# Fitting a nanobody to an ArsR family regulator

A surface that mixes exposed aromatic rings, acidic side chains and open loop backbone poses a chemical problem: a binder must cover the greasy parts without stranding the polar ones. Here that surface belongs to an ArsR family transcriptional regulator from Eubacterium, and the binder is a nanobody. All structures and binding effects described here are computer predictions, not laboratory measurements.

Target sequence: MITDILKTLSDPTRLRILNLLSHGEMCVCELEYLLGIKQSNLSKHLGILDRNHFIRRNRVNKFVFCQINEEGLHQYDFPGEILSLIQYEEPFCTDEQKYRDYQASPLTCDCLPILLLEDRLKEKRG

Starting nanobody: EVQLQASGGGLVQPGGSLRLSCAASGITGIIYLSSWYRQAPGKQREVVATISRIGLTRYQDSVEGRFTISRDMAKNTVYLQMNSLKPEDTAVYFCNARVVGDTVVQYWGQGTQVTVSS

Co-folded model of the target and the binder:
């Protein structure tokens, strides 16, 4: 119902996911990298978005890709309006810049798990 | 061997139009994102337009409403229709494909020069 949609959209992380996916489908590793959150946290949010029909997930070989579910997103007008409003706010501006940097880079889903591990090791050593 | 062949650049007056083409050959996986980039002298390469596997398009703010990305899936060709061209659109334009198979790989086409001047 509409209250479930409002609850789904009231989370900053889920709005960040939807905003990133407005560029097209992305693999889970790309989302994890761009958002800077742990895989378990991301998985939880993706499950909520999927159950509420905002995204679809597709397996291609060993990769899981996420994309906007246009039918679910546009069931009401206000979810799309919210996404339009946030694009100039933080943290969405920073997400957009990171996405543009990523897009211009040679990075792909294959190399991101190694980079994510390296980031965690650097974080621990401080 | 995978190749992206970009073509269609040229010299045009302000307000004119060009259509860029990017034909892909040798692809053995699924193209899940196709993009056009441009790089002006002394500037960083920037994304201009993207089209996803399901047809979702996205444009840089400065070109939205003037440029249209499209594709012909049977020909593995992506197009960029550029209308109402401005001098600031002058750049080398590159096509890019992100392909998923056993791995995910990016492929780049060679650049095609677009020059908009009176």
């Amino acid at each position: 119902m509409i209250t479930d949609i409002l609850k789904t959209l009231s989370d900053p992380t889920r709005l960040r996911i939807l905003n990133l996916l407005s560029h097209g489908e992305m693999c889970v590793c790309e989302l994890e990298y761009l958002l800077g959150i742990k895989q378990s946290n991301l998985s939880k949010h993706l499950g909520i978005l999927d159950r509420n029909h905002f995204i679809r997930r597709n397996r291609v070989n060993k990769f899981v890709f996420c994309q906007i579910n246009e039918e679910g997103l546009h069931q009401y007008d206000f979810p799309g309006e919210i996404l339009s409003l946030i694009q100039y706010e933080e943290p969405f501006c920073t997400d957009e810049q990171k996405y543009r940097d990523y897009q211009a880079s040679p990075l792909t889903c294959d190399c991101l798990p190694i980079l994510l591990l390296e980031d965690r090791l650097k974080e621990k050593r401080g | 061997e995978v190749q992206l062949q970009a073509s269609g650049g040229g010299l045009v007056q302000p307000g004119g139009s060009l259509r860029l083409s990017c034909a892909a050959s040798g692809i053995t996986g699924i193209i899940y994102l196709s993009s056009w980039y441009r790089q002006a002298p002394g500037k960083q390469r920037e994304v201009v337009a993207t089209i996803s596997r399901i047809g979702l398009t996205r444009y840089q703010d400065s070109v939205e409403g003037r440029f249209t990305i499209s594709r012909d899936m049977a020909k593995n060709t992506v197009y960029l229709q550029m209308n109402s061209l401005k001098p600031e659109d002058t750049a080398v334009y590159f096509c890019n494909a992100r392909v998923v198979g056993d791995t995910v790989v990016q492929y780049w086409g060679q650049g095609t020069q677009v020059t908009v001047s009176s």

Numbering is sequential along each chain and follows no antibody scheme. Replacements are always in the nanobody, whose binding loops are CDR1, CDR2 and CDR3. Each candidate is compared with the baseline, the best design so far.

## The CDR2 and CDR3 contacts

Problem: Nanobody Arg58, in CDR2, hydrogen-bonds to target Ser22 and His23 and rests against His23. What does Arg58Lys do?

Solution: Predicted binding is stronger, and this becomes the baseline. Lys58 keeps only the Ser22 hydrogen bond but packs against both residues, while nanobody Ile54 slips from target Gln67. The slimmer positive side chain may fit this helix end better.

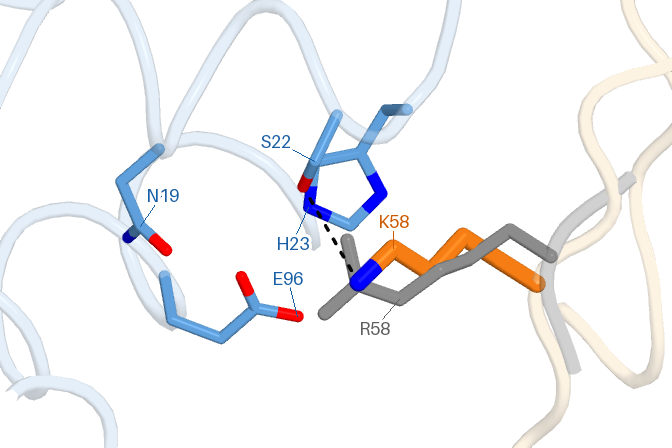
Arg58Lys near target Ser22 and His23, with the old side chain gray, the new one orange and target residues blue. The close-ups each come from a single predicted structure, whose polar contacts are dashed; the discussion ignores those that don't recur across predictions.

Problem: Leu56 in CDR2 grazes target Leu21, Ser22, Gly24 and Glu70. In CDR3, Asp102 brushes target Asn61, Lys62 and Phe63, while Val104 packs against Phe63, Thr108 and Cys109 and hydrogen-bonds through its backbone to Thr108 and Asp110. How do Leu56Ile, Asp102Glu and Val104Asp fare together?

Solution: Computed binding goes down sharply, and no reliable complex emerges. Placing a carboxylate between the target's Phe63 and acidic Asp110 is a plausible cause, though no replacement is tested alone.

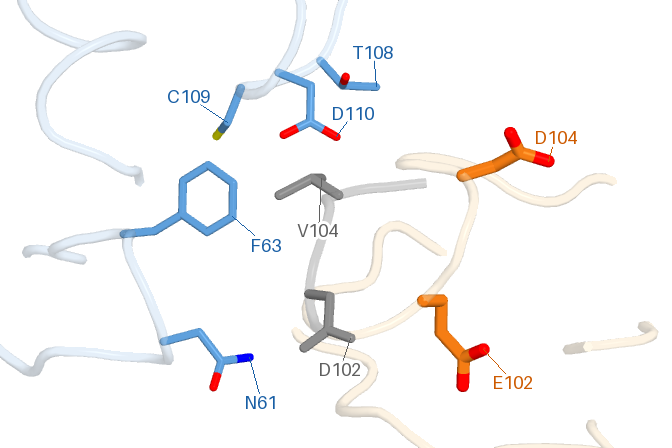
Val104Asp and Asp102Glu, overlaid on the earlier pose, near target Asn61, Phe63 and Asp110.

## CDR1 and its neighbouring loops

Problem: Tyr32 in CDR1 lies against target Glu25 and Phe65. What follows from Tyr32Lys?

Solution: It is predicted to weaken binding greatly, leaving the pose uncertain. Lysine could pair with the glutamate, but probably cannot replace a broad ring against Phe65.

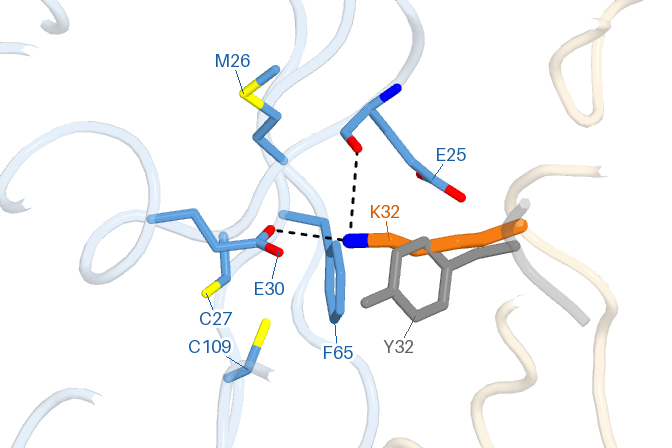
Tyr32Lys among target Glu25, Glu30 and Phe65.

Problem: Leu56 only skims the target around Ser22 and Glu70. What happens with Leu56Gly?

Solution: Predicted binding is weaker. Gly56 has no lasting contact, and although Ile54 regains target Gln67, framework residues Tyr37 and Val47 lose their packing against target Ala104 and Gln103, respectively. Glycine may loosen CDR2 and shift the nanobody.

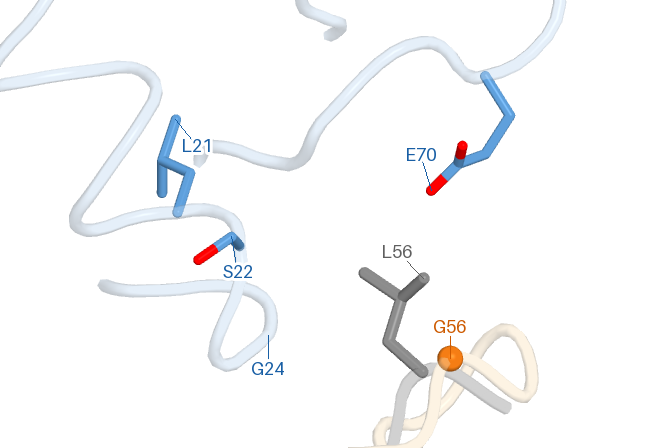
Leu56Gly beside target Leu21, Ser22, Gly24 and Glu70.

Problem: The backbone of Gly101 in CDR3 hydrogen-bonds to target Asn61. What is the effect of Gly101Val?

Solution: Computed binding drops steeply, with no dependable pose. Glycine allows backbone angles that branched valine resists, and this loop may need them.

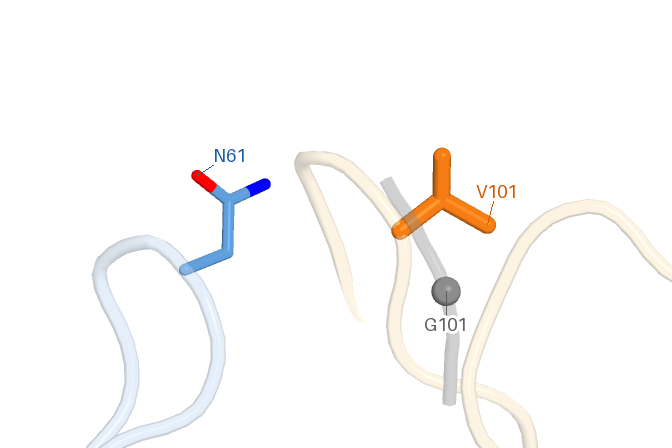
Gly101Val next to target Asn61.

Problem: Ile30 in CDR1 makes glancing contact with target Val60. How does Ile30Asp compare?

Solution: Predicted binding is essentially unchanged, so the baseline stays. Asp30 makes no persistent contact, suggesting an exposed position on the rim.

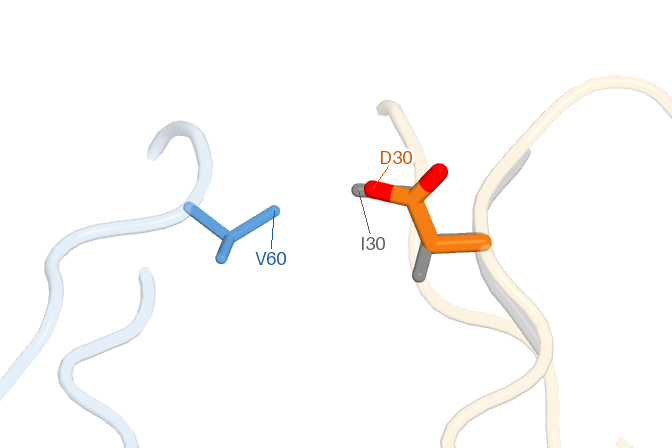
Ile30Asp near target Val60.

Problem: Leu33 in CDR1 lightly touches target His23, Tyr99 and Gln103. What does Leu33Ala do?

Solution: Computed binding goes down a long way. Ala33 has no stable contact, and nanobody Tyr37 loses its packing against target Ala104. Such faint contacts hardly explain the loss; leucine may support the surrounding loops.

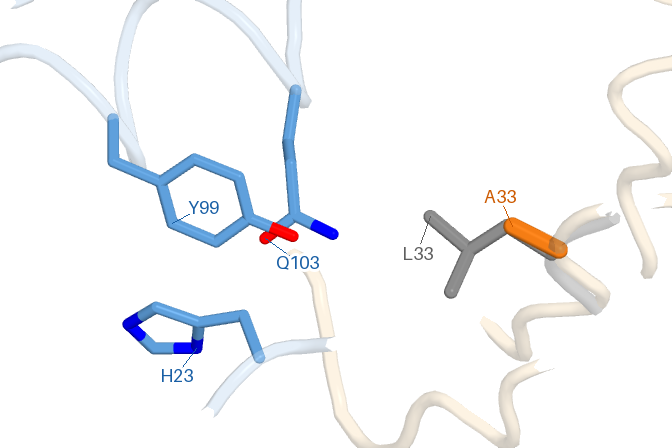
Leu33Ala facing target His23, Tyr99 and Gln103.

## CDR3 near Asp110 and CDR2 near Ile68

Problem: Thr103 in CDR3 rests on target Asp110. What comes of Thr103Pro?

Solution: Predicted binding is far weaker, and the nanobody cannot be placed with confidence. Proline restricts the backbone and may disrupt the hydrogen bonds of neighbouring Val104.

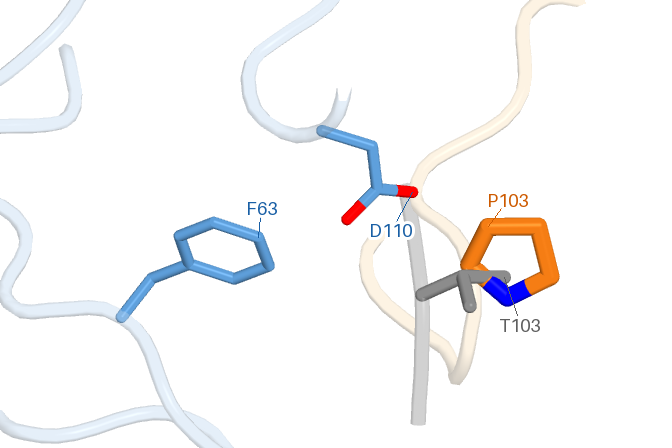
Thr103Pro near target Phe63 and Asp110.

Problem: Ile54 in CDR2 brushes target Gln67 and Ile68, Leu56 skims the Ser22 region, and Val104 sits against Phe63, Thr108 and Cys109. How does the combination of Ile54Leu, Leu56Phe and Val104Ala perform?

Solution: It is predicted to weaken binding severely, with no trustworthy pose. Trimming the well-packed valine is a likely contributor, but the three effects cannot be separated.

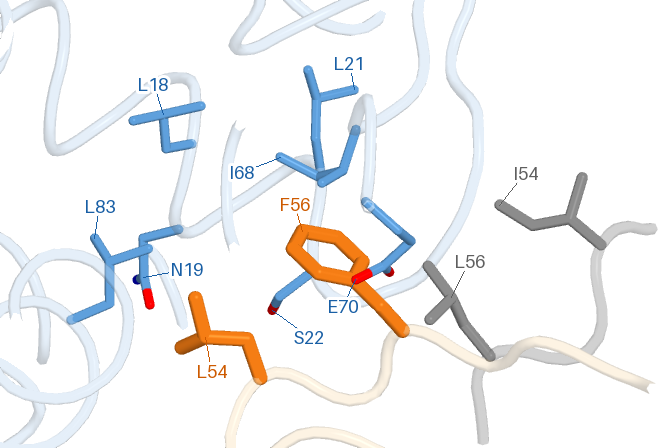
Leu56Phe and Ile54Leu near target Leu21, Ser22, Ile68 and Glu70.

Problem: Gln106 in CDR3 hydrogen-bonds to the backbone of target Ser105 and packs against Thr108. What does Gln106Tyr bring?

Solution: Computed binding falls heavily, and no convincing complex forms. A rigid ring probably crowds this loop and cannot reproduce the amide's hydrogen bond.

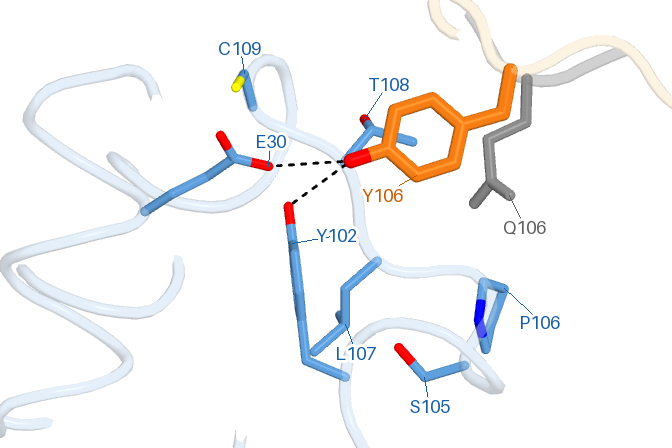
Gln106Tyr beside target Ser105, Leu107 and Thr108.

Problem: Thr103 contacts only target Asp110. How does Thr103Asn fare?

Solution: Predicted binding holds about level, and the baseline is kept. Asn103 also rests on Asp110, so one small, neutral, polar side chain seems as good as another.

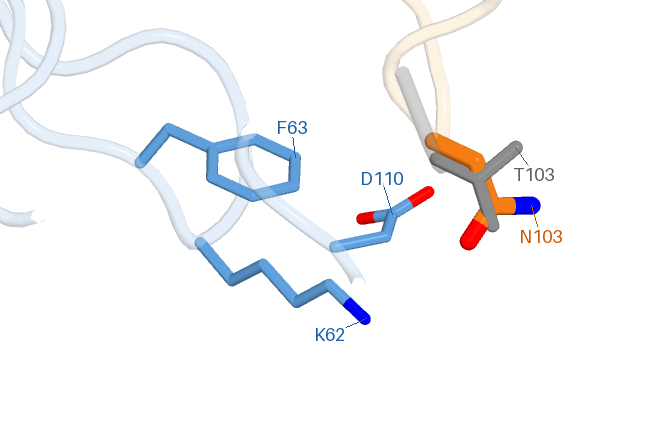
Thr103Asn near target Lys62, Phe63 and Asp110.

Problem: Ile54 lightly touches target Gln67 and Ile68, Leu56 grazes the Ser22 region, and Thr103 lies against Asp110. What do Ile54Gln, Leu56Ala and Thr103Arg do together?

Solution: Computed binding goes up markedly, and all three enter the baseline. Gln54 hydrogen-bonds to target Glu25 and packs against Gln67, Ala56 just brushes Ser22, and Arg103 adds a salt bridge to Asp110. Nanobody Val47 loses contact with target Gln103. The new polar pairings plausibly suit this acidic surface, though none can be credited alone.

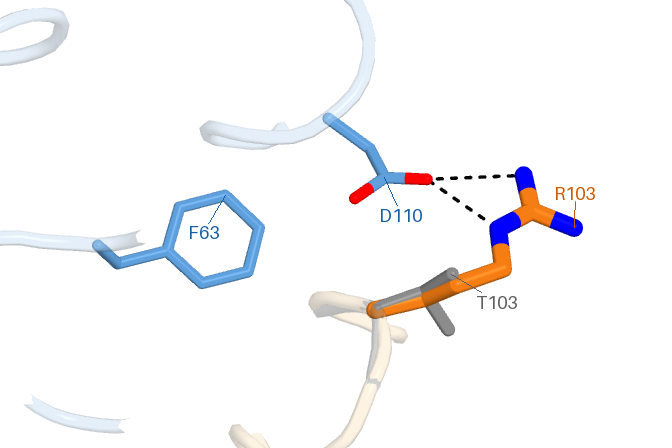
Thr103Arg beside target Phe63 and Asp110.

Problem: Ala56 now makes only a faint contact with target Ser22. What happens with Ala56Phe?

Solution: It is predicted to strengthen binding and is carried forward. Phe56 packs against target Ser22, Ile68 and Glu70, while Gln54 trades its Glu25 hydrogen bond for one to the Ile68 backbone. The ring probably covers surface that alanine leaves open. This suggests that the earlier candidate containing Phe56 suffers from its accompanying replacements or different surroundings.

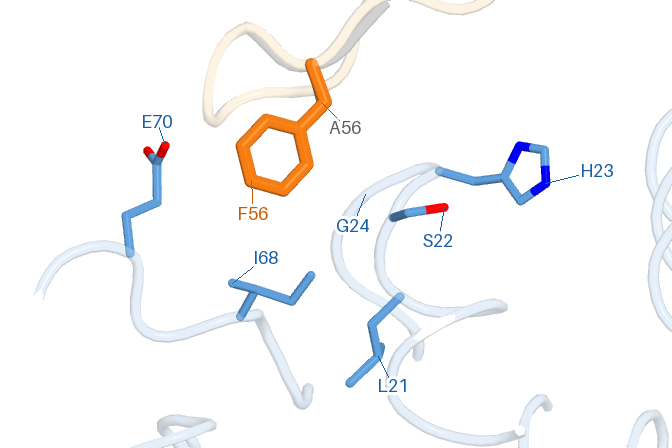
Ala56Phe among target Ser22, Ile68 and Glu70.

## The Val60 patch and the base of CDR3

Problem: Ile30 still just grazes target Val60. What does Ile30Gly do?

Solution: Computed binding hardly moves, and the baseline stands. Gly30 makes no regular contact, and nanobody Val100 loses its packing against target Phe63. As with aspartate, the isoleucine appears dispensable.

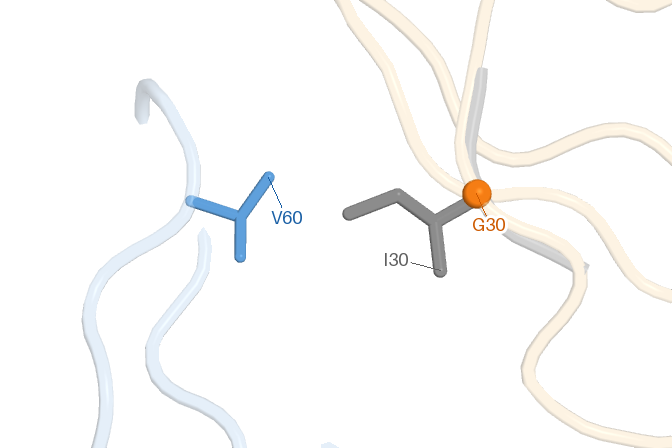
Ile30Gly near target Val60.

Problem: Ile30 brushes target Val60. In CDR3, Arg98 lies against target Tyr102 and hydrogen-bonds to the Leu107 backbone, while Val100 packs against Val60, Phe63 and Phe65. How do Ile30Phe, Arg98Leu and Val100Ile fare together?

Solution: Predicted binding is much weaker, without a credible pose. Leucine cannot make arginine's side-chain hydrogen bond, and isoleucine may overfill the hydrophobic patch, but the cause is not isolated.

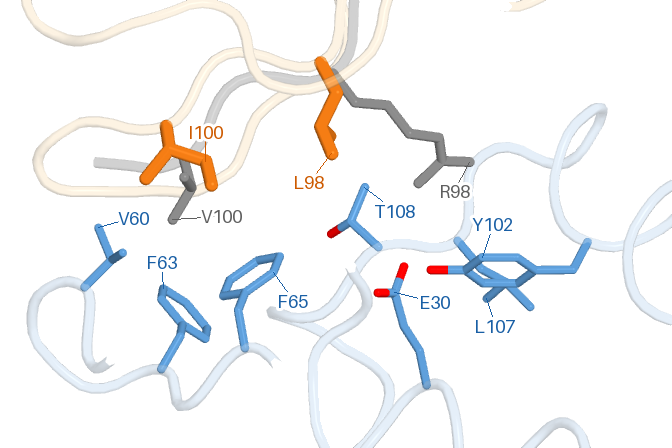
Arg98Leu and Val100Ile, overlaid on the earlier pose, near target Val60, Phe63, Phe65, Tyr102 and Leu107.

## What this target wants

The best design carries Ile54Gln, Leu56Phe, Arg58Lys and Thr103Arg. Its interface is modelled with confidence, and its predicted binding is far stronger than that of the starting nanobody.

Final nanobody: EVQLQASGGGLVQPGGSLRLSCAASGITGIIYLSSWYRQAPGKQREVVATISRQGFTKYQDSVEGRFTISRDMAKNTVYLQMNSLKPEDTAVYFCNARVVGDRVVQYWGQGTQVTVSS

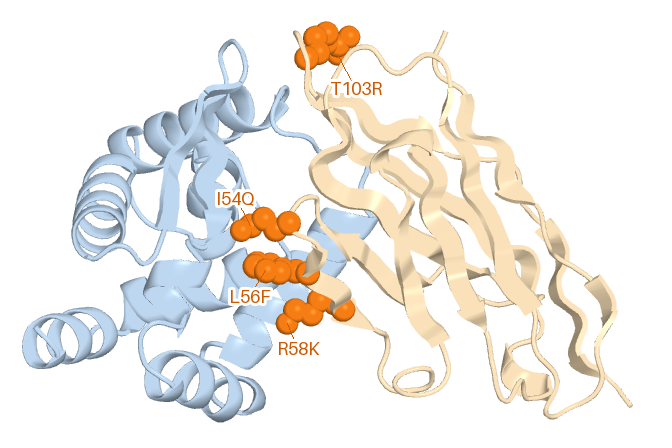
The final complex, with the target pale blue, the nanobody pale orange and side chains that differ from the start as orange spheres.

The predictions favor hydrophobic cover for the target's Val60, Phe63 and Phe65, supplied by the nanobody's aromatic Tyr32 and compact Val100 and Val104. In CDR2 they favor a large ring at 56 against target Ile68, and lysine at 58 beside target Ser22 and His23.

Polar partners complete the modelled interface. Nanobody Arg53 and Arg103 pair with target Glu25 and Asp110, while Tyr37, Gln54, Arg98 and Gln106 hydrogen-bond to exposed target backbone. Support for Gln54 and Arg103 comes from a combined change, and Tyr37 and Arg53 are never varied.

Nanobody position 30 tolerates aspartate or glycine, but the predictions argue against lysine at 32, glycine at 56, tyrosine at 106 and trimming Leu33. They also favor preserving the CDR3 backbone that meets target Asn61, Thr108 and Asp110: keep Gly101, avoid proline at 103, and be wary of shrinking or charging Val104.